# Fitting a nanobody to a helical surface of mixed chemistry

A helical surface that mixes greasy side chains with charged and polar ones poses an awkward problem: a binder must cover the hydrocarbon without stranding polar groups away from water. Our target, a CATRA-Associated Small Protein domain-containing protein from Streptomyces, presents such a site.

Target sequence: MAETAAGNDFEEAARQAASALGRIVEWSMPATRWRAVVAAVEAVGQSWRAGDGERLRLAAARLALAGPRLVATRHEDDPLVPAPAEVHERSNVLITEILSRSRSDWPTSRAEGGDDRDGGGA

Starting nanobody: EVQLVESGGGLVQPGRSLTLSCAASGFTGDVFFLGWYRQAPGKQRELVAAILERGTNYADSVKGRFTISRDNAKNSIYLQMNSLRPEDTALYYCAAFEYRGNSGRRYWGQGTQVTVSS

Predicted structure:
Amino acid sequence: MAETAAGNDFEEAARQAASALGRIVEWSMPATRWRAVVAAVEAVGQSWRAGDGERLRLAAARLALAGPRLVATRHEDDPLVPAPAEVHERSNVLITEILSRSRSDWPTSRAEGGDDRDGGGA
Amino acid sequence: EVQLVESGGGLVQPGRSLTLSCAASGFTGDVFFLGWYRQAPGKQRELVAAILERGTNYADSVKGRFTISRDNAKNSIYLQMNSLRPEDTALYYCAAFEYRGNSGRRYWGQGTQVTVSS
Repeated sequence: MAETAAGNDFEEAARQAASALGRIVEWSMPATRWRAVVAAVEAVGQSWRAGDGERLRLAAARLALAGPRLVATRHEDDPLVPAPAEVHERSNVLITEILSRSRSDWPTSRAEGGDDRDGGGA
Repeated sequence: EVQLVESGGGLVQPGRSLTLSCAASGFTGDVFFLGWYRQAPGKQRELVAAILERGTNYADSVKGRFTISRDNAKNSIYLQMNSLRPEDTALYYCAAFEYRGNSGRRYWGQGTQVTVSS
């Protein structure tokens, strides 16, 4: 697993994955499409645990593609539903794992100048 | 400017309770994760409890003792800490994860000290 100074690409992929997972709450889709979302969330989790930033970035992109398209392609015969509880539970666990990371994912304190916003220490 | 301001820490005896508060302001994007972290001296920072859009999560070490809650009218989150133990001694931080478009950013408060000692 990359250290903070050398691991910026992995940390960025992790933040992108957390953001993609967080957007699932906005989605409405026919019930049958949510199984593909479960699989996509699991792929993000596997990539995260492997410590592989490229796999993680691709898995996050695939998750975004599993979601709703731009409107106008949905049919009225299948009702649109928000994410089922299973999807929320899996996404919440994974967001929590990603954002719980203590060494490679965030600075240790406000006084330390190693976070993204410091630009050079601030 | 995003600000997170913690309060409510203090010195308490084992078995007692405290409530931490975090006042949040300045967000312009969507905040999908609000949480409490803690860091004891010489230890790594760890997530204690989090509120997501649809649910909460807790560290195993605090389940059943700590409760996180949110008051949207006051833009605040709280951590009710019951049955406190010496190992809960730490600097407690409020944190938020905000996204705008395809990226996200995490913000931290200054921390509030909780000390559990006989």

One helical stretch of the target supplies Arg15, Ser19, Arg23 and Glu26, and another supplies Asn92, Ile95, Thr96 and Leu99. Numbering is sequential along each chain, not by an antibody scheme.

Every structure and outcome here comes from computational prediction of the interface, not from measurement. Each step makes one or two replacements in the current lead, the best design so far.

## 1. What does Leu52Trp do in CDR2?

Prediction: The variant is a far poorer predicted binder than the start. Leu52 rests against the target's Asn92 and Ile95, whereas tryptophan yields no reliable binding pose. The indole may be too large for this spot. Leucine stays.

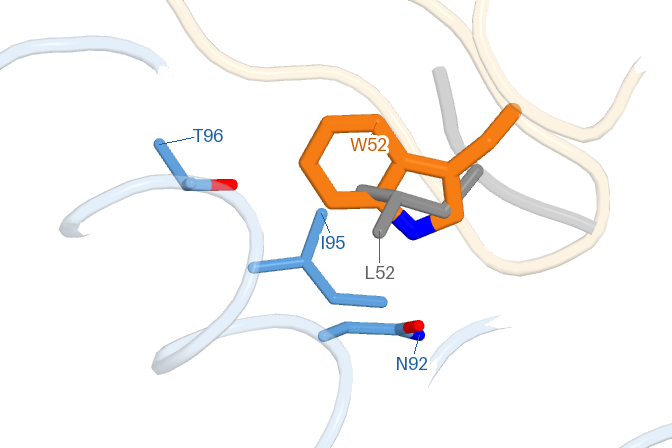
Leu52Trp beside target Asn92, Ile95 and Thr96, with the old side chain gray, the new one orange and target residues blue. Dashes in these pictures mark polar contacts in a single prediction; only those that persist from model to model count as bonds in the text.

## 2. How does Asn57Thr + Tyr99Asp fare?

Prediction: This pair is expected to give a stronger binder and becomes the current lead. In CDR2, Thr57 still touches target Thr96 but lacks asparagine's hydrogen bond. In CDR3, Asp99 trades tyrosine's hydrogen bond to target Glu26 for a salt bridge with Arg23. The nanobody shifts, and its Ser103 backbone bonds to target Ser19. Charge pairing plausibly helps, though this step cannot separate the two replacements.

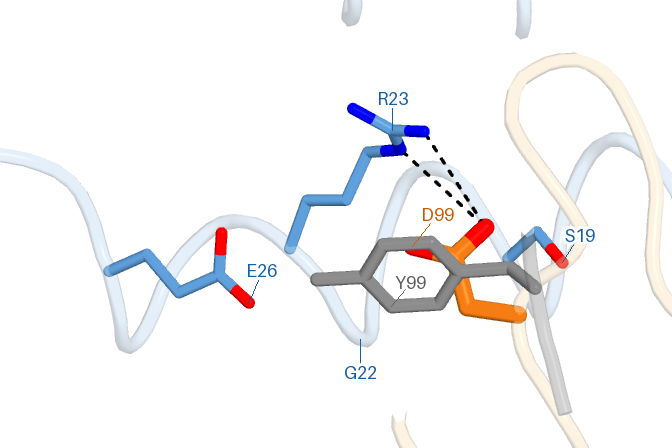
Tyr99Asp near target Ser19, Gly22, Arg23 and Glu26.

## 3. What follows from Glu53Pro?

Prediction: The result is a better predicted binder, and Pro53 is carried forward. This CDR2 residue keeps its contact with target Val25 and adds a backbone hydrogen bond to Asn92, although the binder's Arg106 stops packing against target Leu99. Proline may steady the loop while giving valine a more suitable neighbour than a carboxylate.

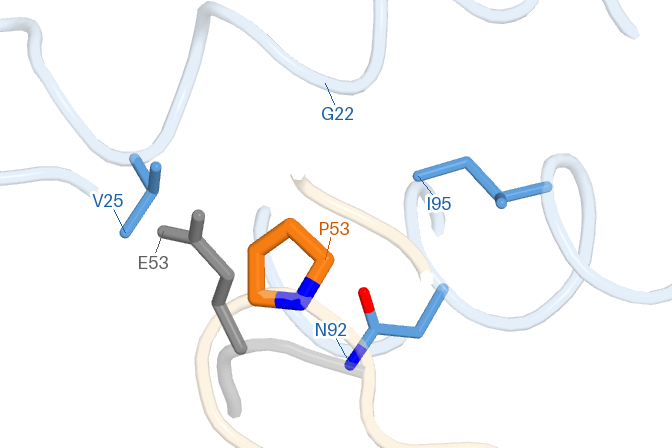
Glu53Pro among target Gly22, Val25, Asn92 and Ile95.

## 4. What about Arg100Ile + Arg106Gln in CDR3?

Prediction: A weaker binder is expected, so both arginines stay. Arg100 only grazes target Ser19, and isoleucine finds no lasting partner. Arg106 hydrogen-bonds to the backbone of target Leu99, a residue that glutamine merely brushes. The pose moves, and Pro53 loses its bond to target Asn92. Either replacement could be responsible.

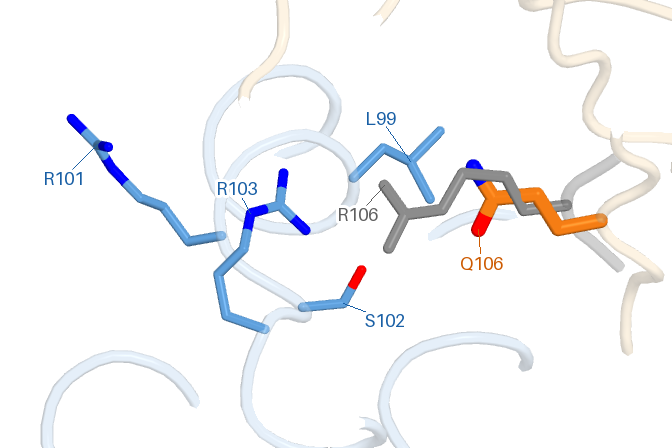
Arg106Gln with target Leu99, Arg101, Ser102 and Arg103.

## 5. What does Arg106Gln do alone?

Prediction: It too makes a poorer predicted binder than the current lead. Glutamine settles against target Trp106, the nanobody shifts, and the bonds from position 106 to target Leu99 and from Pro53 to target Asn92 disappear. Arginine's reach and hydrogen bonding seem to outweigh any repulsion from the target's nearby Arg103.

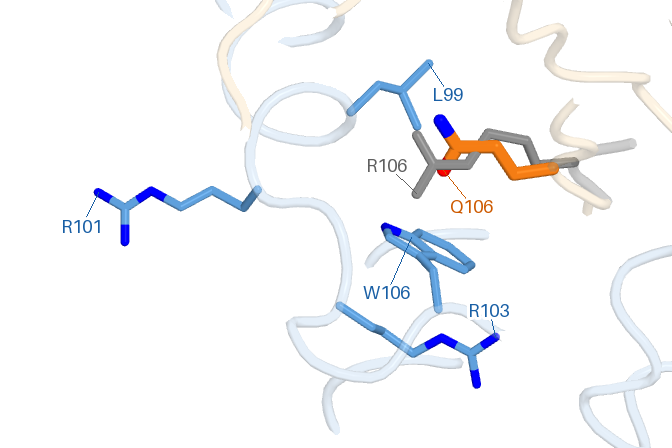
Arg106Gln with target Leu99, Arg101, Arg103 and Trp106.

## 6. How does Thr57Gln compare?

Prediction: The variant is expected to be a weaker binder, and Thr57 remains. Glutamine replaces packing against target Thr96 with a hydrogen bond. CDR3 gains some contacts, but framework Leu47 leaves target Ser100, and the binder's Pro53 and Gly104 lose backbone bonds. Accommodating the longer side chain may cost more than its new bond returns.

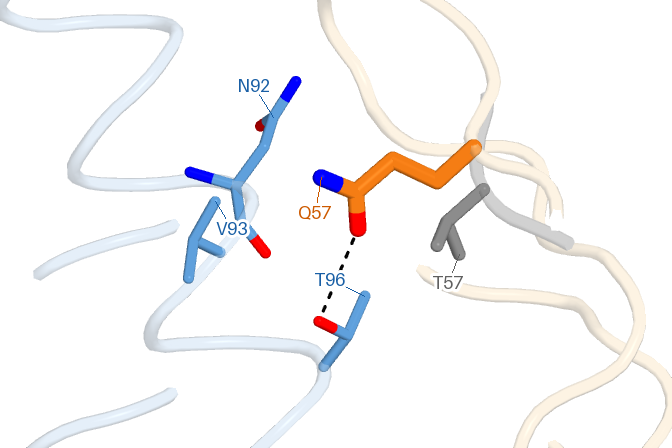
Thr57Gln next to target Asn92, Val93 and Thr96.

## 7. What happens with Leu52His?

Prediction: Histidine gives a much poorer predicted binder and is set aside. Where leucine lies against target Asn92 and Ile95, this variant has no dependable pose to inspect. Histidine is smaller than tryptophan, so ring shape or polarity may matter as well as bulk.

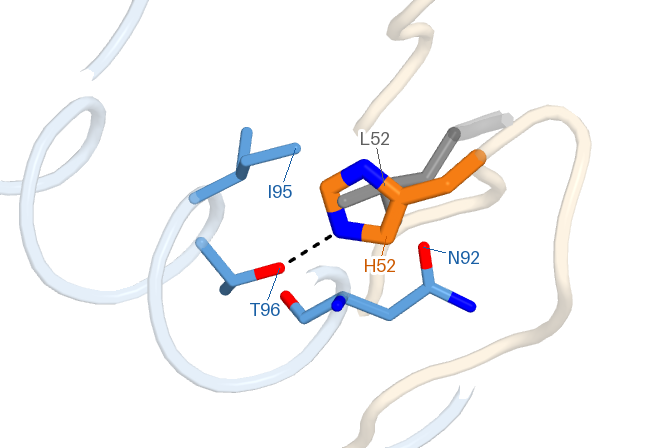
Leu52His facing target Asn92, Ile95 and Thr96.

## 8. What is the effect of Asp99Tyr?

Prediction: Restoring tyrosine is expected to produce a far weaker binder, so the current lead stands. The hydrogen bond to target Glu26 returns, but the salt bridge with Arg23 goes. As the pose changes, the binder's Ser103 loses its bonds to target Glu12 and Ser19. This single replacement suggests that position 99 contributed in step 2, through charge, smaller size or both.

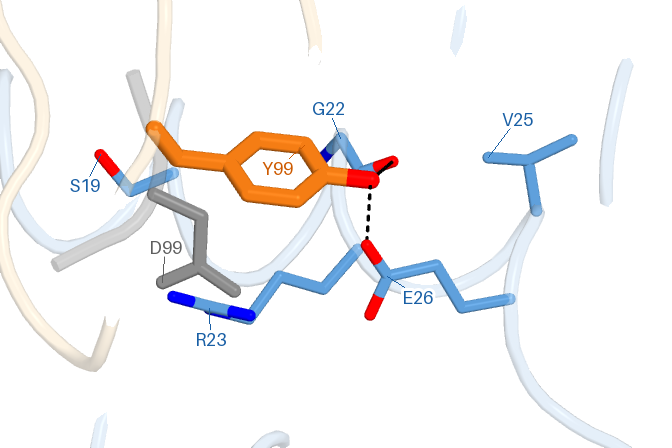
Asp99Tyr near target Ser19, Arg23, Val25 and Glu26.

## 9. Where does Gly104Ala leave the design?

Prediction: Expected binding is about the same, and glycine is kept. This CDR3 position switches its backbone bond from target Ser19 to Arg15, which alanine also leans against. In the shifted pose, the binder's Phe32 leaves target Gly22 and Ile95, and Pro53 loses its bond to target Asn92. Gains and losses may cancel, and that Pro53 bond appears not to be indispensable.

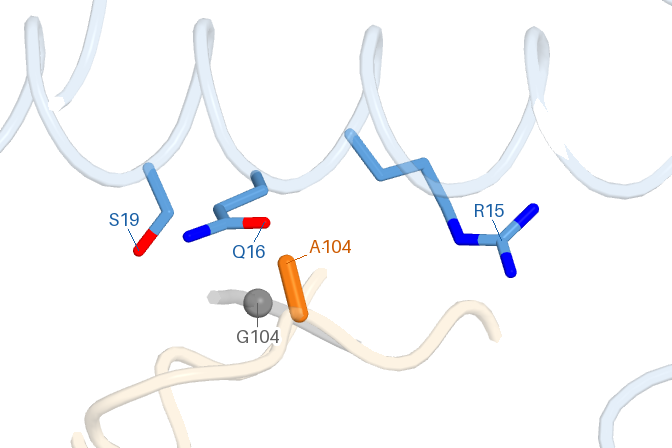
Gly104Ala beside target Arg15, Gln16 and Ser19.

## 10. What does Phe97Trp change?

Prediction: It makes a far poorer predicted binder, and Phe97 stays in CDR3. Both rings contact target Arg15, Ala18 and Leu99, so the differences lie elsewhere. Despite new contacts from the binder's Gly101 and Arg106, its Leu52 leaves target Ile95, and its Pro53 and Gly104 lose backbone bonds. The larger ring may disturb the surrounding fit.

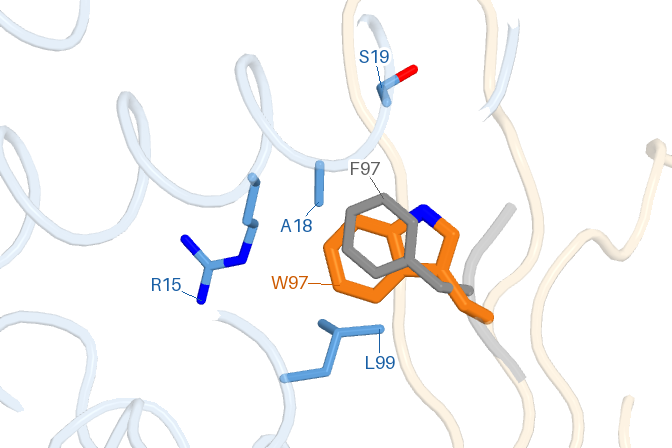
Phe97Trp against target Arg15, Ala18, Ser19 and Leu99.

## 11. How does Ser103His + Arg105Asp turn out?

Prediction: A much weaker binder is expected, and neither CDR3 replacement is kept. Histidine touches target Gln16 but gives up serine's bonds to Glu12 and Ser19. Arg105 scarcely reaches target Gly121, and aspartate has no steady contact. The pose also shifts, rearranging framework contacts. Losing serine's bonds is a plausible cause, but the charge reversal could contribute.

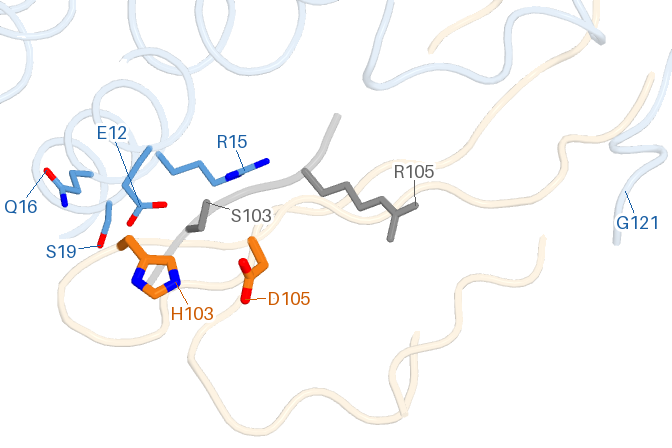
Ser103His + Arg105Asp with target Glu12, Arg15, Gln16, Ser19 and Gly121.

## 12. What comes of Leu52Tyr?

Prediction: This is a far poorer predicted binder than the current lead. Tyrosine retains leucine's contacts with target Asn92 and Ile95, and adds hydrogen bonds to Thr96 and the Asn92 backbone. Yet the nanobody moves: framework Tyr37 swaps its bond from target Leu99 to Ser100, and the binder's Leu47 and Pro53 lose interactions. The ring seems to fit only by displacing the wider interface.

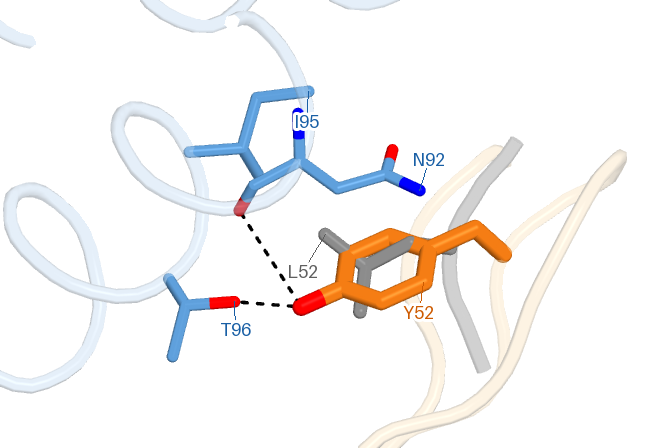
Leu52Tyr alongside target Asn92, Ile95 and Thr96.

## 13. How does CDR2 respond to Arg54Gln?

Prediction: The variant is expected to be a much weaker binder, so Arg54 remains. Glutamine keeps arginine's contact with target His88 and adds Val25. It also makes a backbone bond to target Asn92 as Pro53 loses its own. These contacts do not explain so large a drop.

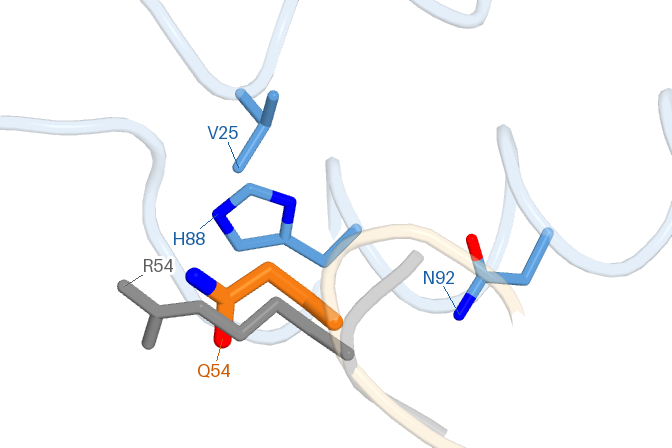
Arg54Gln near target Val25, His88 and Asn92.

## 14. What does Asp99Ser do?

Prediction: Serine gives a better predicted binder, which becomes the current lead. In place of aspartate's salt bridge, it hydrogen-bonds to target Ser19 and Arg23. That arginine now pairs with Asp30 in the binder's CDR1, while nearby Phe32 exchanges target Ala18, Ser19 and Ile95 for Arg23 and Glu26. Taken with tyrosine's result, this suggests that position 99 favors a small polar group and need not be charged.

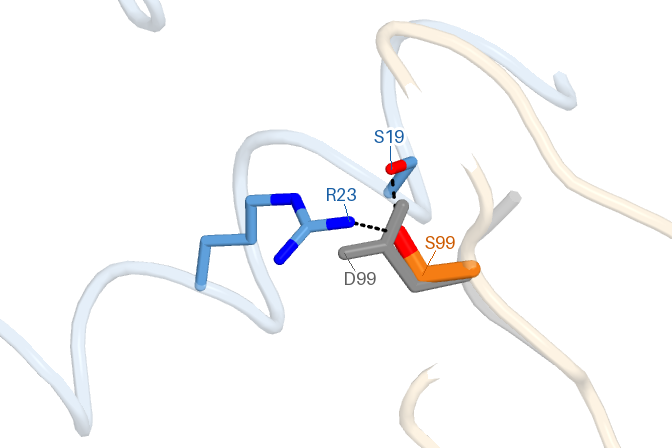
Asp99Ser beside target Ser19 and Arg23.

## 15. What happens with Arg105Trp?

Prediction: Tryptophan is expected to make a weaker binder and is not kept. Neither side chain engages much: arginine skims target Arg15, and tryptophan skims Thr4. However, the pose shifts, the binder's Asp30 loses its salt bridge, and its Phe32 returns to target Ala18 and Ser19. The cost may therefore be indirect.

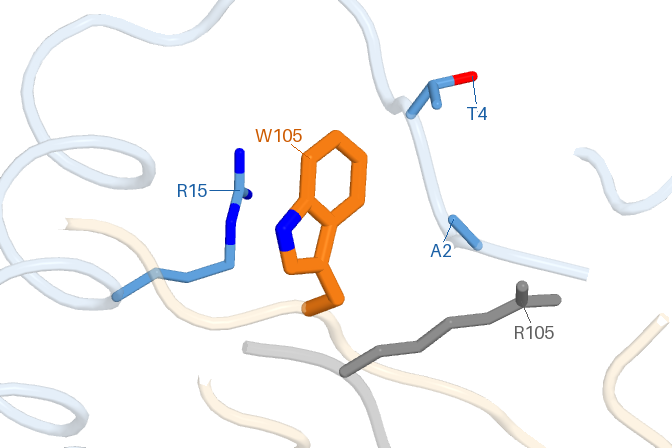
Arg105Trp with target Ala2, Thr4 and Arg15.

## 16. How does Asp30Glu + Gly104His compare?

Prediction: The pair yields a far poorer predicted binder, leaving the current lead in place. Beforehand, Asp30 pairs with target Arg23, and the Gly104 backbone bonds to target Arg15. Afterward, no trustworthy pose emerges. Histidine might crowd a position that tolerates alanine, or the longer acid might clash with the charge of target Glu26, but neither replacement is tested alone.

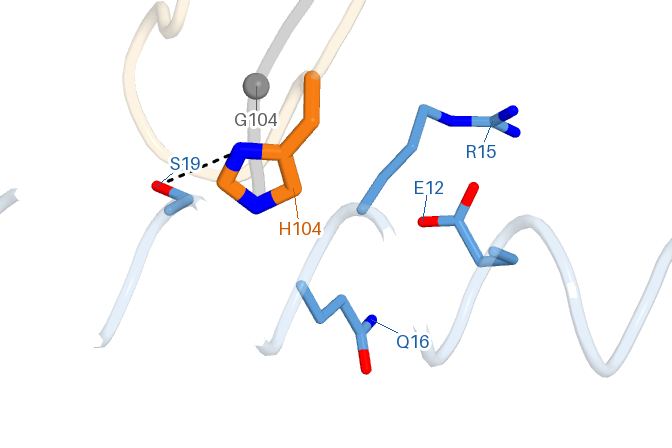
Gly104His among target Glu12, Arg15, Gln16 and Ser19.

## What this target wants from a binder

The best design comes from step 14 and carries Glu53Pro + Asn57Thr + Tyr99Ser relative to the start. It is a far better predicted binder than the starting nanobody, with a confidently modelled interface.

Final sequence: EVQLVESGGGLVQPGRSLTLSCAASGFTGDVFFLGWYRQAPGKQRELVAAILPRGTTYADSVKGRFTISRDNAKNSIYLQMNSLRPEDTALYYCAAFESRGNSGRRYWGQGTQVTVSS

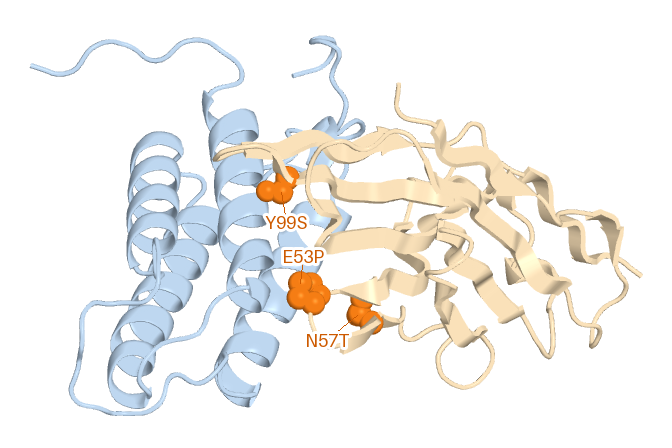
The final complex, with the target pale blue, the binder pale orange and the side chains that differ from the start as orange spheres.

The predictions favor a hydrophobic centre of the right size. The binder's Phe33, Leu52 and Pro53 cover target Ile95, while its Phe33, Tyr37 and Phe97 meet target Leu99. Position 52 prefers leucine to every aromatic tried, 97 prefers phenylalanine to tryptophan, and 53 prefers proline to glutamate.

Around that centre, they favor compact residues: serine at 99 for bonding to target Ser19 and Arg23, and threonine over glutamine at 57. The binder's Asp30, Ser103 and Gly104 extend the polar network, although their individual importance is less certain. Arginine is preferred to glutamine at 54 and 106, and to tryptophan at 105.

The replacements to avoid are chiefly rings at binder position 52, extra bulk at 97 or 99, and glutamine at 54. Judge any new hydrogen bond by what happens across the whole interface, since several variants gain one and are still expected to be weaker binders.